How does a small helical protein grip a surface where greasy side chains lie right beside charged ones? That is the problem posed by this site on a copper resistance CopC family protein from Steroidobacteraceae. Its strands offer valine, leucine and proline, with arginines among them and acids and lysines in the neighboring loops. Covering the nonpolar groups is favorable, but shutting a charge away from water without a partner is costly.

The target: MSTRMLAALVMTFIATAAMAHSTLKSTVPPSDSVLSASPPEVVINFNEPARLVSVIVARAGAPERKLQFTPVAESTTFNVAAPALENGRNEIKWRALSKDGHPISGTIVIVVKPAAATPKSP

The starting design, a 64-residue minibinder: DEDRRRFRRLMREFLREIRRYYGRDSEEFYDLFEIFNAIRNYGRRNVEEAIEAAEWMIEYIRSQ

All the structures and binding effects here come from computational prediction, and none from experiment.

The binder faces the target with helices 2 and 3, which cover the target's V53, L97 and P103 and reach the loop around its D100. Every swap is made in the binder. Each variant is built from, and compared with, the working design, meaning the best one so far.

Does E52→A make this a weaker binder?

Prediction: Yes, much weaker. E52, on helix 3, only grazes the target's P103, yet with alanine there the model finds no reliable way to dock the binder. So light a contact does not explain so large a loss. We keep the starting design.

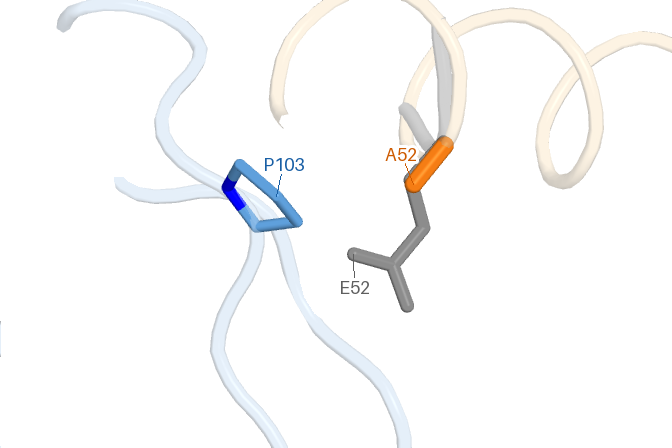
E52→A near the target's P103, overlaid on the earlier pose, with the old side chain gray, the new one orange and target residues blue. In every panel, a dashed line is a polar contact in that particular model; some don't hold up in repeat predictions, and the text doesn't count them.

Should we prioritize R45→Y when choosing which binders to make?

Prediction: No particular reason; binding is about unchanged. R45, on helix 2, forms a salt bridge with the target's D100, while tyrosine makes no lasting contact. The hydrogen bond from the binder's S63 to the target's K66 also disappears. Neither polar link seems essential, perhaps because water competes well for such groups. R45 stays.

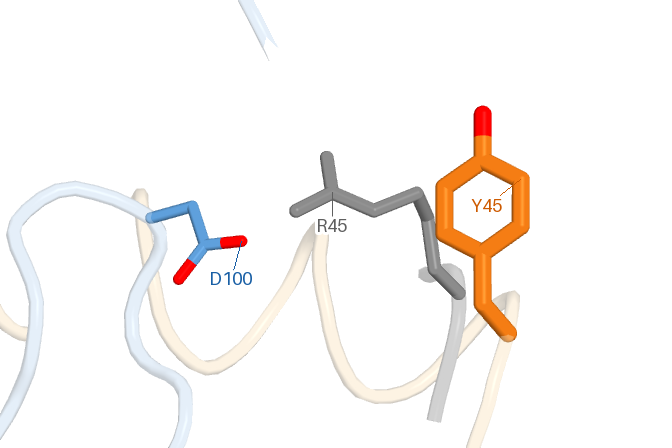
R45→Y beside the target's D100.

Relative to the working design, is Y42→Q a tighter or a looser binder?

Prediction: Far looser. Y42, on helix 2, lies against the target's D100, G101 and H102, and the glutamine variant has no dependable placement. Glycine leaves the backbone exposed, which probably suits a broad, flat ring better than a flexible amide. We keep the tyrosine.

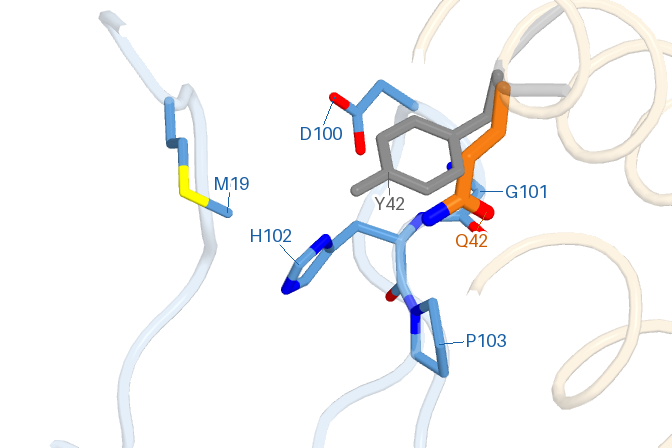
Y42→Q overlaid on the earlier pose, with the target's D100, G101, H102 and P103.

Up, down or flat: what do E28→L, Y42→I and S63→D together do to binding?

Prediction: Down, sharply. On helix 2, E28 brushes the target's V72 and Y42 covers D100 through H102; on helix 3, S63 hydrogen-bonds to the target's K66. The variant cannot be placed with confidence. Losing the ring again is a reasonable suspect, but the swaps cannot be judged separately, and none is kept.

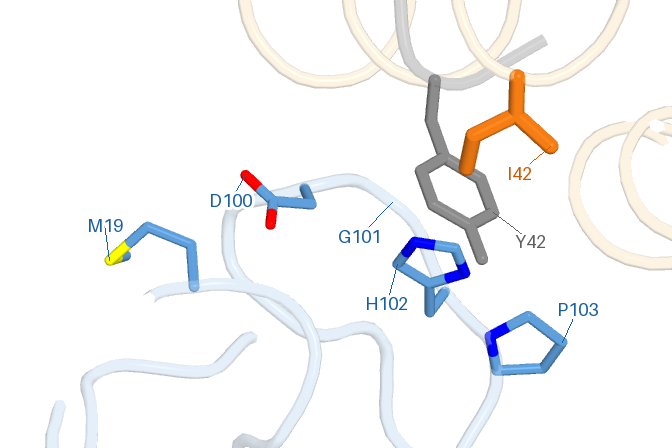
Y42→I with the target's D100, G101, H102 and P103.

Would A38→R weaken the binder?

Prediction: Not weaker; stronger, in fact. A38, on helix 2, scarcely reaches the target's K99, D100 and G101. Arginine lies along K99, hydrogen-bonds to its backbone and forms a salt bridge with the target's E74. Its length and charged tip appear to suit a spot where the partners are polar and some way off.

Elsewhere, the binder's E52 settles against P103 and its Y60 gains a hydrogen bond to the target's R51, while its W56 loses touch with L97. This variant becomes the working design.

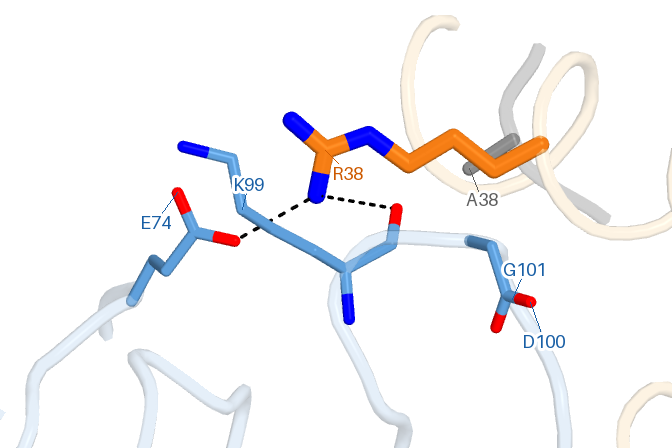
A38→R with the target's E74, K99, D100 and G101.

Does R4→E deserve priority?

Prediction: Not especially; binding stays about the same. Position 4 is on helix 1, and neither residue holds a contact with the target, which is presumably why even a charge reversal goes unnoticed. We leave R4 in place.

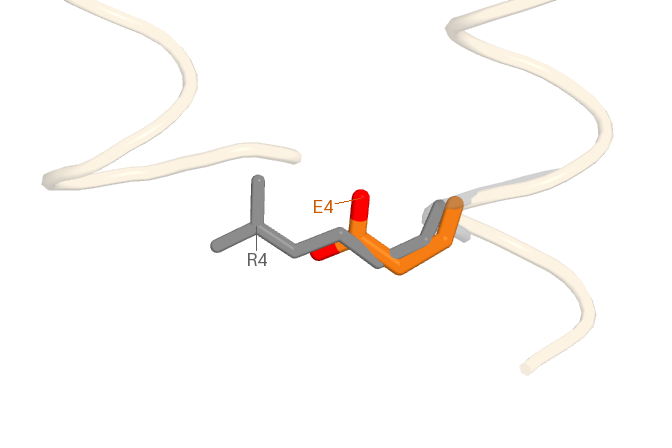
R4→E, with no target residue close enough to draw.

Is a variant with R38→Y, Y60→L and S63→Y tighter or looser than the working design?

Prediction: Much looser. It gives up R38's hold on the target's E74 and K99. On helix 3 it also replaces Y60, which rests on the target's V53 and hydrogen-bonds to R51, and S63, now only just in reach of K66. No trustworthy docking emerges. Tyrosine lacks arginine's charge and leucine lacks tyrosine's hydroxyl, but we cannot apportion the blame. All are discarded.

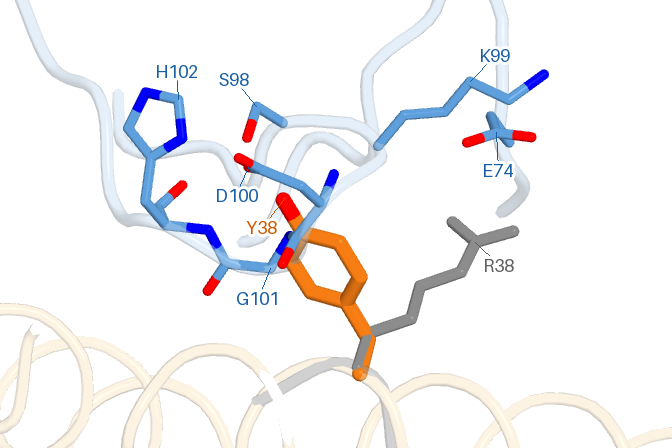
R38→Y overlaid on the earlier pose, with the target's E74 and residues S98 through H102.

Does binding go up, go down or stay flat with I39→F?

Prediction: Down, a long way. I39, on helix 2, nestles against the target's L97. With phenylalanine the binder shifts, and the new ring finds no stable partner. The binder's I35 leaves the target's R51, and R38 loses both its salt bridge to E74 and its hydrogen bond to K99. Both side chains are nonpolar, so the likely trouble is size and shape. I39 stays.

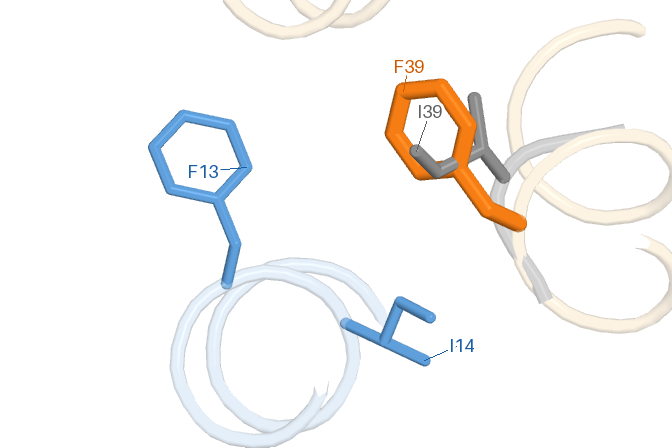
I39→F with the target's F13 and I14, the old binder overlaid on the new pose.

Do we get a weaker binder from V47→I?

Prediction: Not weaker, just about equivalent. Position 47, on helix 3, makes no sustained contact with the target in either form. The binder's W56 regains L97 while its E52 slips off P103, with no evident net effect. We stay with valine.

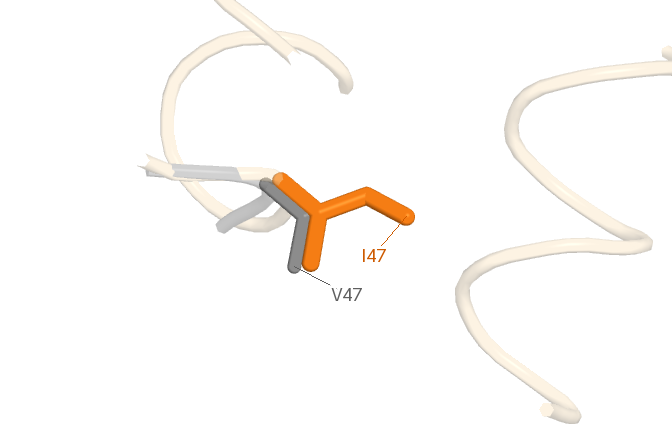
V47→I, with no target residue near enough to show.

Should A53→L go to the front of the queue?

Prediction: No, deprioritize it; binding falls steeply. The binder's A53, on helix 3, sits directly against the target's P103, and with leucine the model cannot settle on a complex. A methyl group probably fills the available space, so a larger side chain would hold the helix away from the target. We keep alanine.

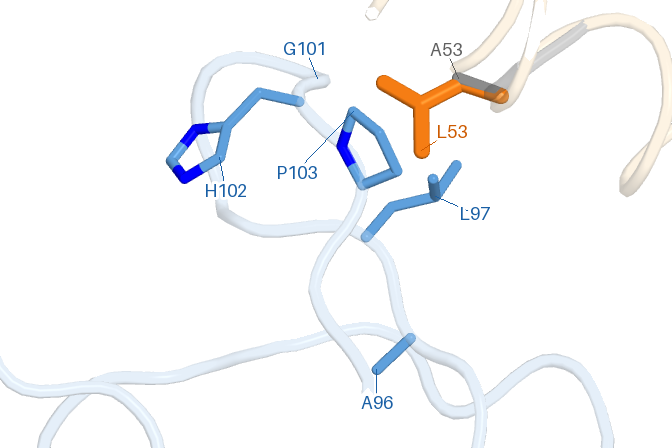
A53→L overlaid on the earlier pose, with the target's A96, L97, G101, H102 and P103.

Tighter or looser: how does R38→L compare with the working design?

Prediction: Looser, by a wide margin. Leucine only skims the target's K99, D100 and G101, much as alanine does, and it can neither pair with E74 nor hydrogen-bond to the K99 backbone. The binder's E52 and A53 also come away from P103. This suggests that arginine's value lies in its reach and polar tip, for which nonpolar bulk is no substitute. R38 remains.

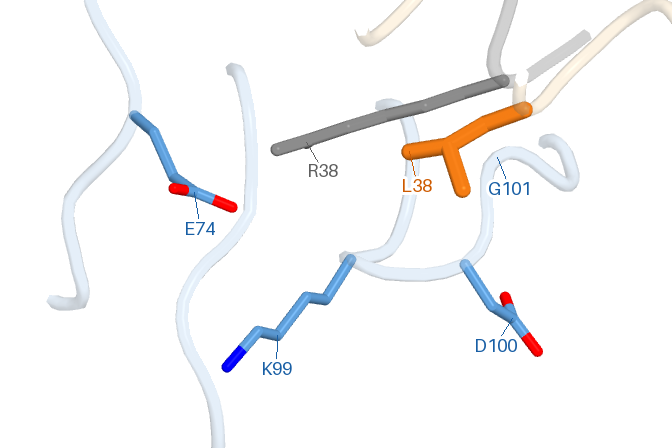
R38→L with the target's E74, K99, D100 and G101.

Up, down or flat for I39→F, Y42→F and M57→R together?

Prediction: Down, heavily. In the working design, I39 meets the target's L97, Y42 covers D100 through H102, and M57, on helix 3, lies across V53 and L97. The variant has no convincing bound arrangement. I39→F is already damaging alone, and arginine would bring a charge into a greasy patch, so we learn nothing separate about Y42's hydroxyl. None is carried forward.

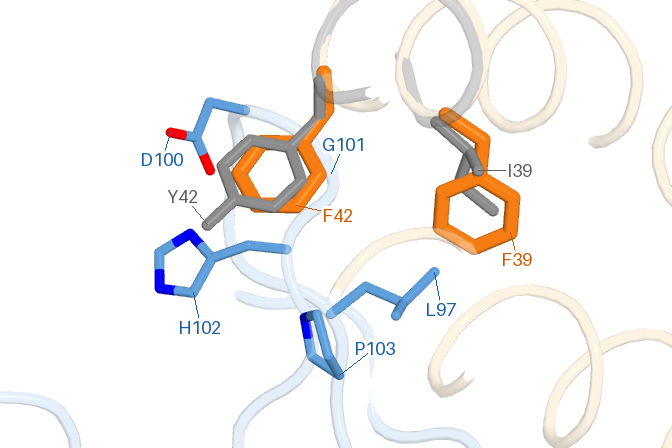
Y42→F and I39→F overlaid on the earlier pose, with the target's L97 and D100 through P103.

Is the binder weaker with D25→G, D31→E and E52→I?

Prediction: No, it is stronger. Position 25, in a loop, stays clear of the target before and after. On helix 2, D31 has no regular contact, and the longer glutamate just reaches the target's V72. Isoleucine at 52 rests on P103 as glutamate did, while the binder's I35 loses its contact with R51.

A nonpolar side chain is a natural match for a proline ring, and glycine can ease a tight turn, but no variant isolates either effect. All three swaps enter the working design.

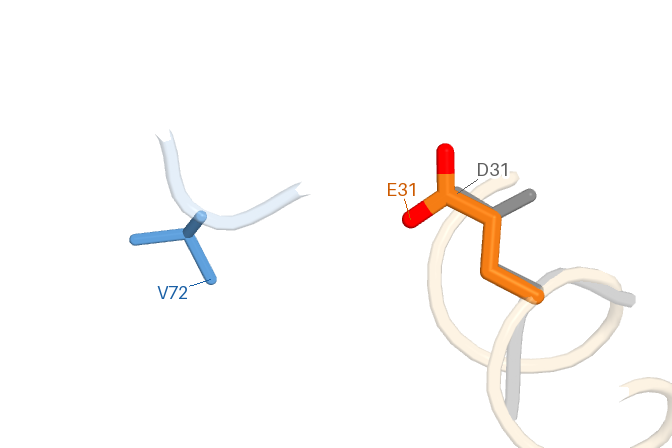
D31→E near the target's V72.

Should we prioritize a variant carrying E28→A, R38→A and I39→V?

Prediction: No, move it down the list; binding falls. Position 28 is out of contact either way. Alanine at 38 gives up the salt bridge to the target's E74 and hardly reaches K99, though it also removes a positive charge from beside that lysine. Valine at 39 touches G101 instead of L97.

The binder's I35 and W56 pick up the target's R51 and V53 respectively, and S63 loses its bond to K66. The decline fits what we have seen at 38, but the other swaps may share in it. The working design stands.

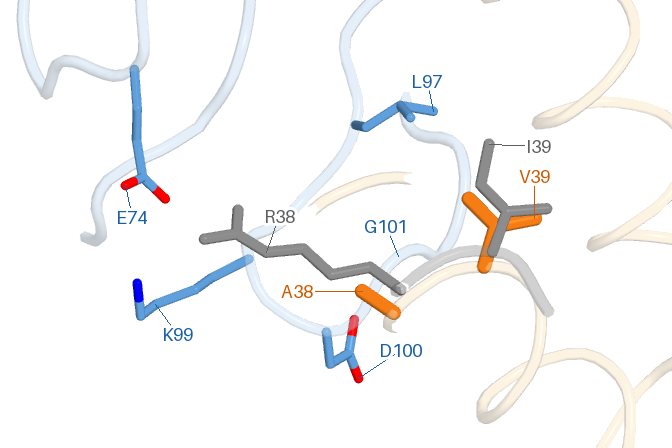
R38→A and I39→V with the target's E74, L97, K99, D100 and G101.

Does Y42→D bind more tightly or more loosely than the working design?

Prediction: Far more loosely. Aspartate hydrogen-bonds to the target's H102, as the binder's E49 now does too, but the ring's broad cover of D100 through H102 is gone. So are the links from R45 to D100 and from S63 to K66. As with glutamine, a polar group seems a poor replacement for that surface, and a negative charge near D100 may add to the cost. Y42 stays.

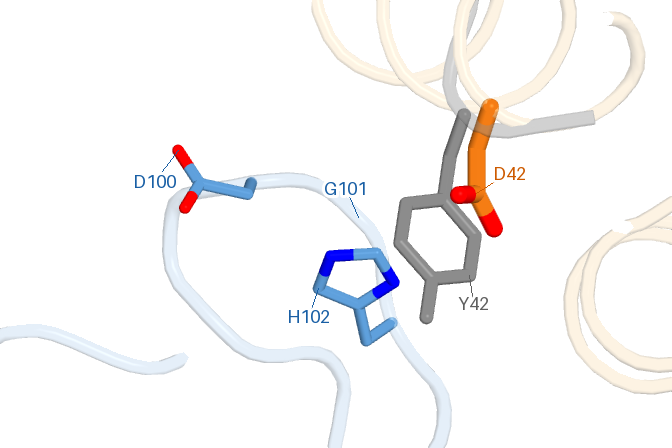
Y42→D with the target's D100, G101 and H102.

Which way does E34→Q move binding: up, down or flat?

Prediction: Essentially flat. Although position 34 is on helix 2, neither the acid nor the amide engages the target, so its charge appears to matter little. We keep E34.

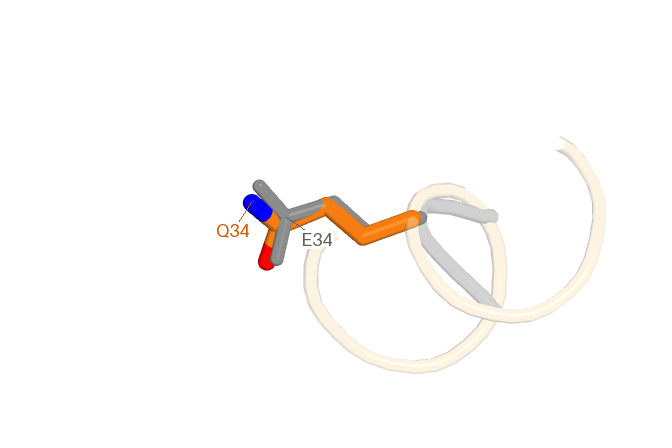
E34→Q, with no target residue within drawing range.

Do E49→G, A53→M and Y60→W make a weaker binder?

Prediction: Yes, a much weaker one. All are on helix 3, where E49 and A53 touch the target's P103 and Y60 meets V53 and R51. The model cannot dock this variant reliably. Methionine may crowd P103, as we suspect leucine does; glycine tends to loosen a helix; and tryptophan lacks the hydroxyl of Y60. Any of these could contribute, and we keep none.

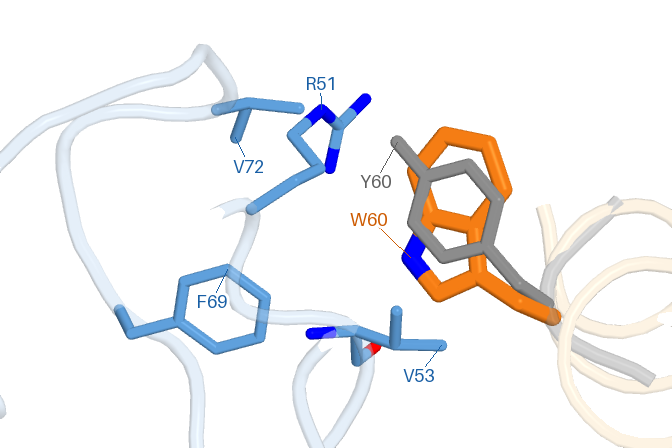
Y60→W overlaid on the earlier pose, with the target's R51, V53, F69 and V72.

Is there a case for prioritizing E28→Q?

Prediction: No particular case; binding barely changes. This helix 2 position has no persistent partner on the target with either residue, so removing its charge has little to disturb. E28 stays.

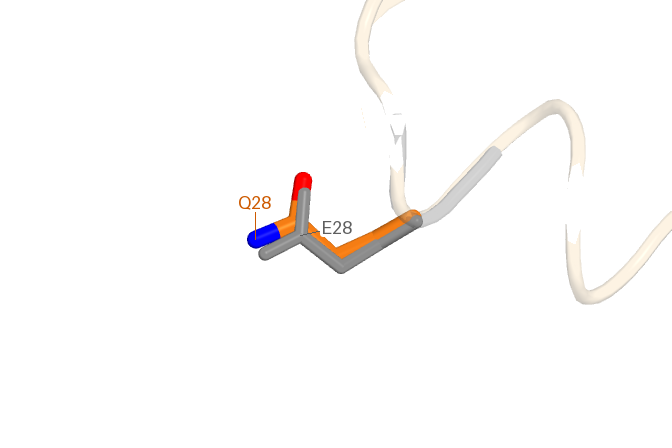
E28→Q, with no target residue close enough to appear.

Relative to the working design, is N41→R tighter or looser?

Prediction: Neither; affinity is about the same. Position 41 lies on helix 2 next to Y42, but neither asparagine nor arginine keeps hold of the target. An added arginine seems to help only where it finds partners, as at 38. We keep N41.

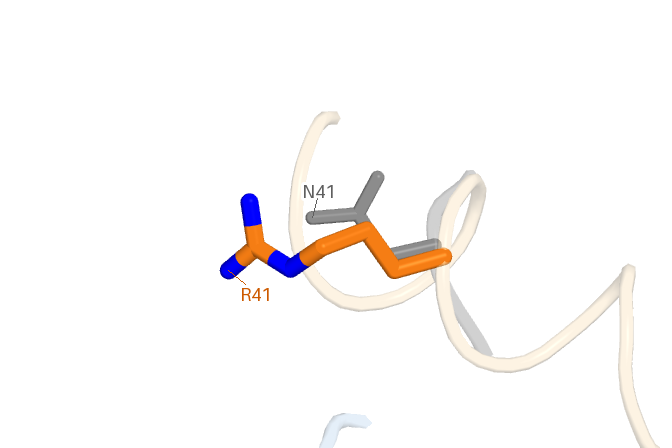
N41→R, with no target residue nearby to draw.

The best design overall carries D25→G, D31→E, A38→R and E52→I. It is predicted to bind far better than the starting design, and its interface is modelled with confidence.

Its sequence: DEDRRRFRRLMREFLREIRRYYGRGSEEFYELFEIFNRIRNYGRRNVEEAIIAAEWMIEYIRSQ

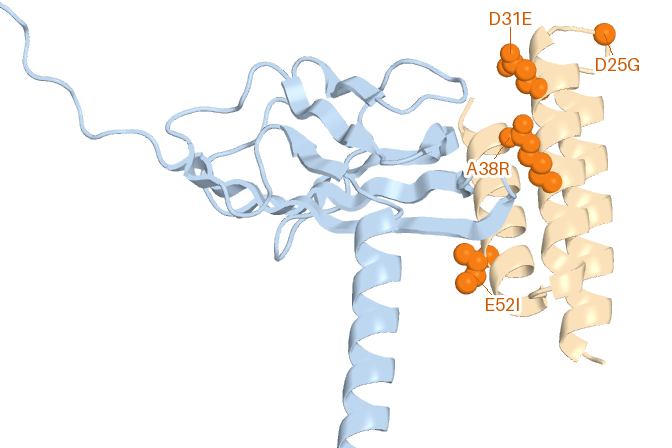
The final complex, with the target pale blue, the binder pale orange and the side chains that differ from the start as orange spheres.

So what does this target want from a binder? On helix 2, the predictions favor arginine at 38 to reach the target's E74 and K99, isoleucine at 39 against L97, and tyrosine at 42 over D100, G101 and H102. On helix 3, they favor a small residue at 53 against the target's P103, with something larger than alanine beside it at 52. Isoleucine serves there, though it is tested only alongside other swaps.

The modelled interface also uses the binder's W56 over the target's R95, P103 and I104, M57 on V53 and L97, and Y60 at V53 and R51, with E49 touching P103 and E59 pairing with R95. None of these is tested alone. The salt bridge from R45 looks dispensable, and the swaps tried singly at 4, 28, 34, 41 and 47 make little predicted difference.

The predictions argue against extra bulk at 39 or 53, a smaller polar residue in place of the ring at 42, and a nonpolar residue at 38. They favor a close fit over the target's L97 and P103, with a long, charged side chain reaching out to E74.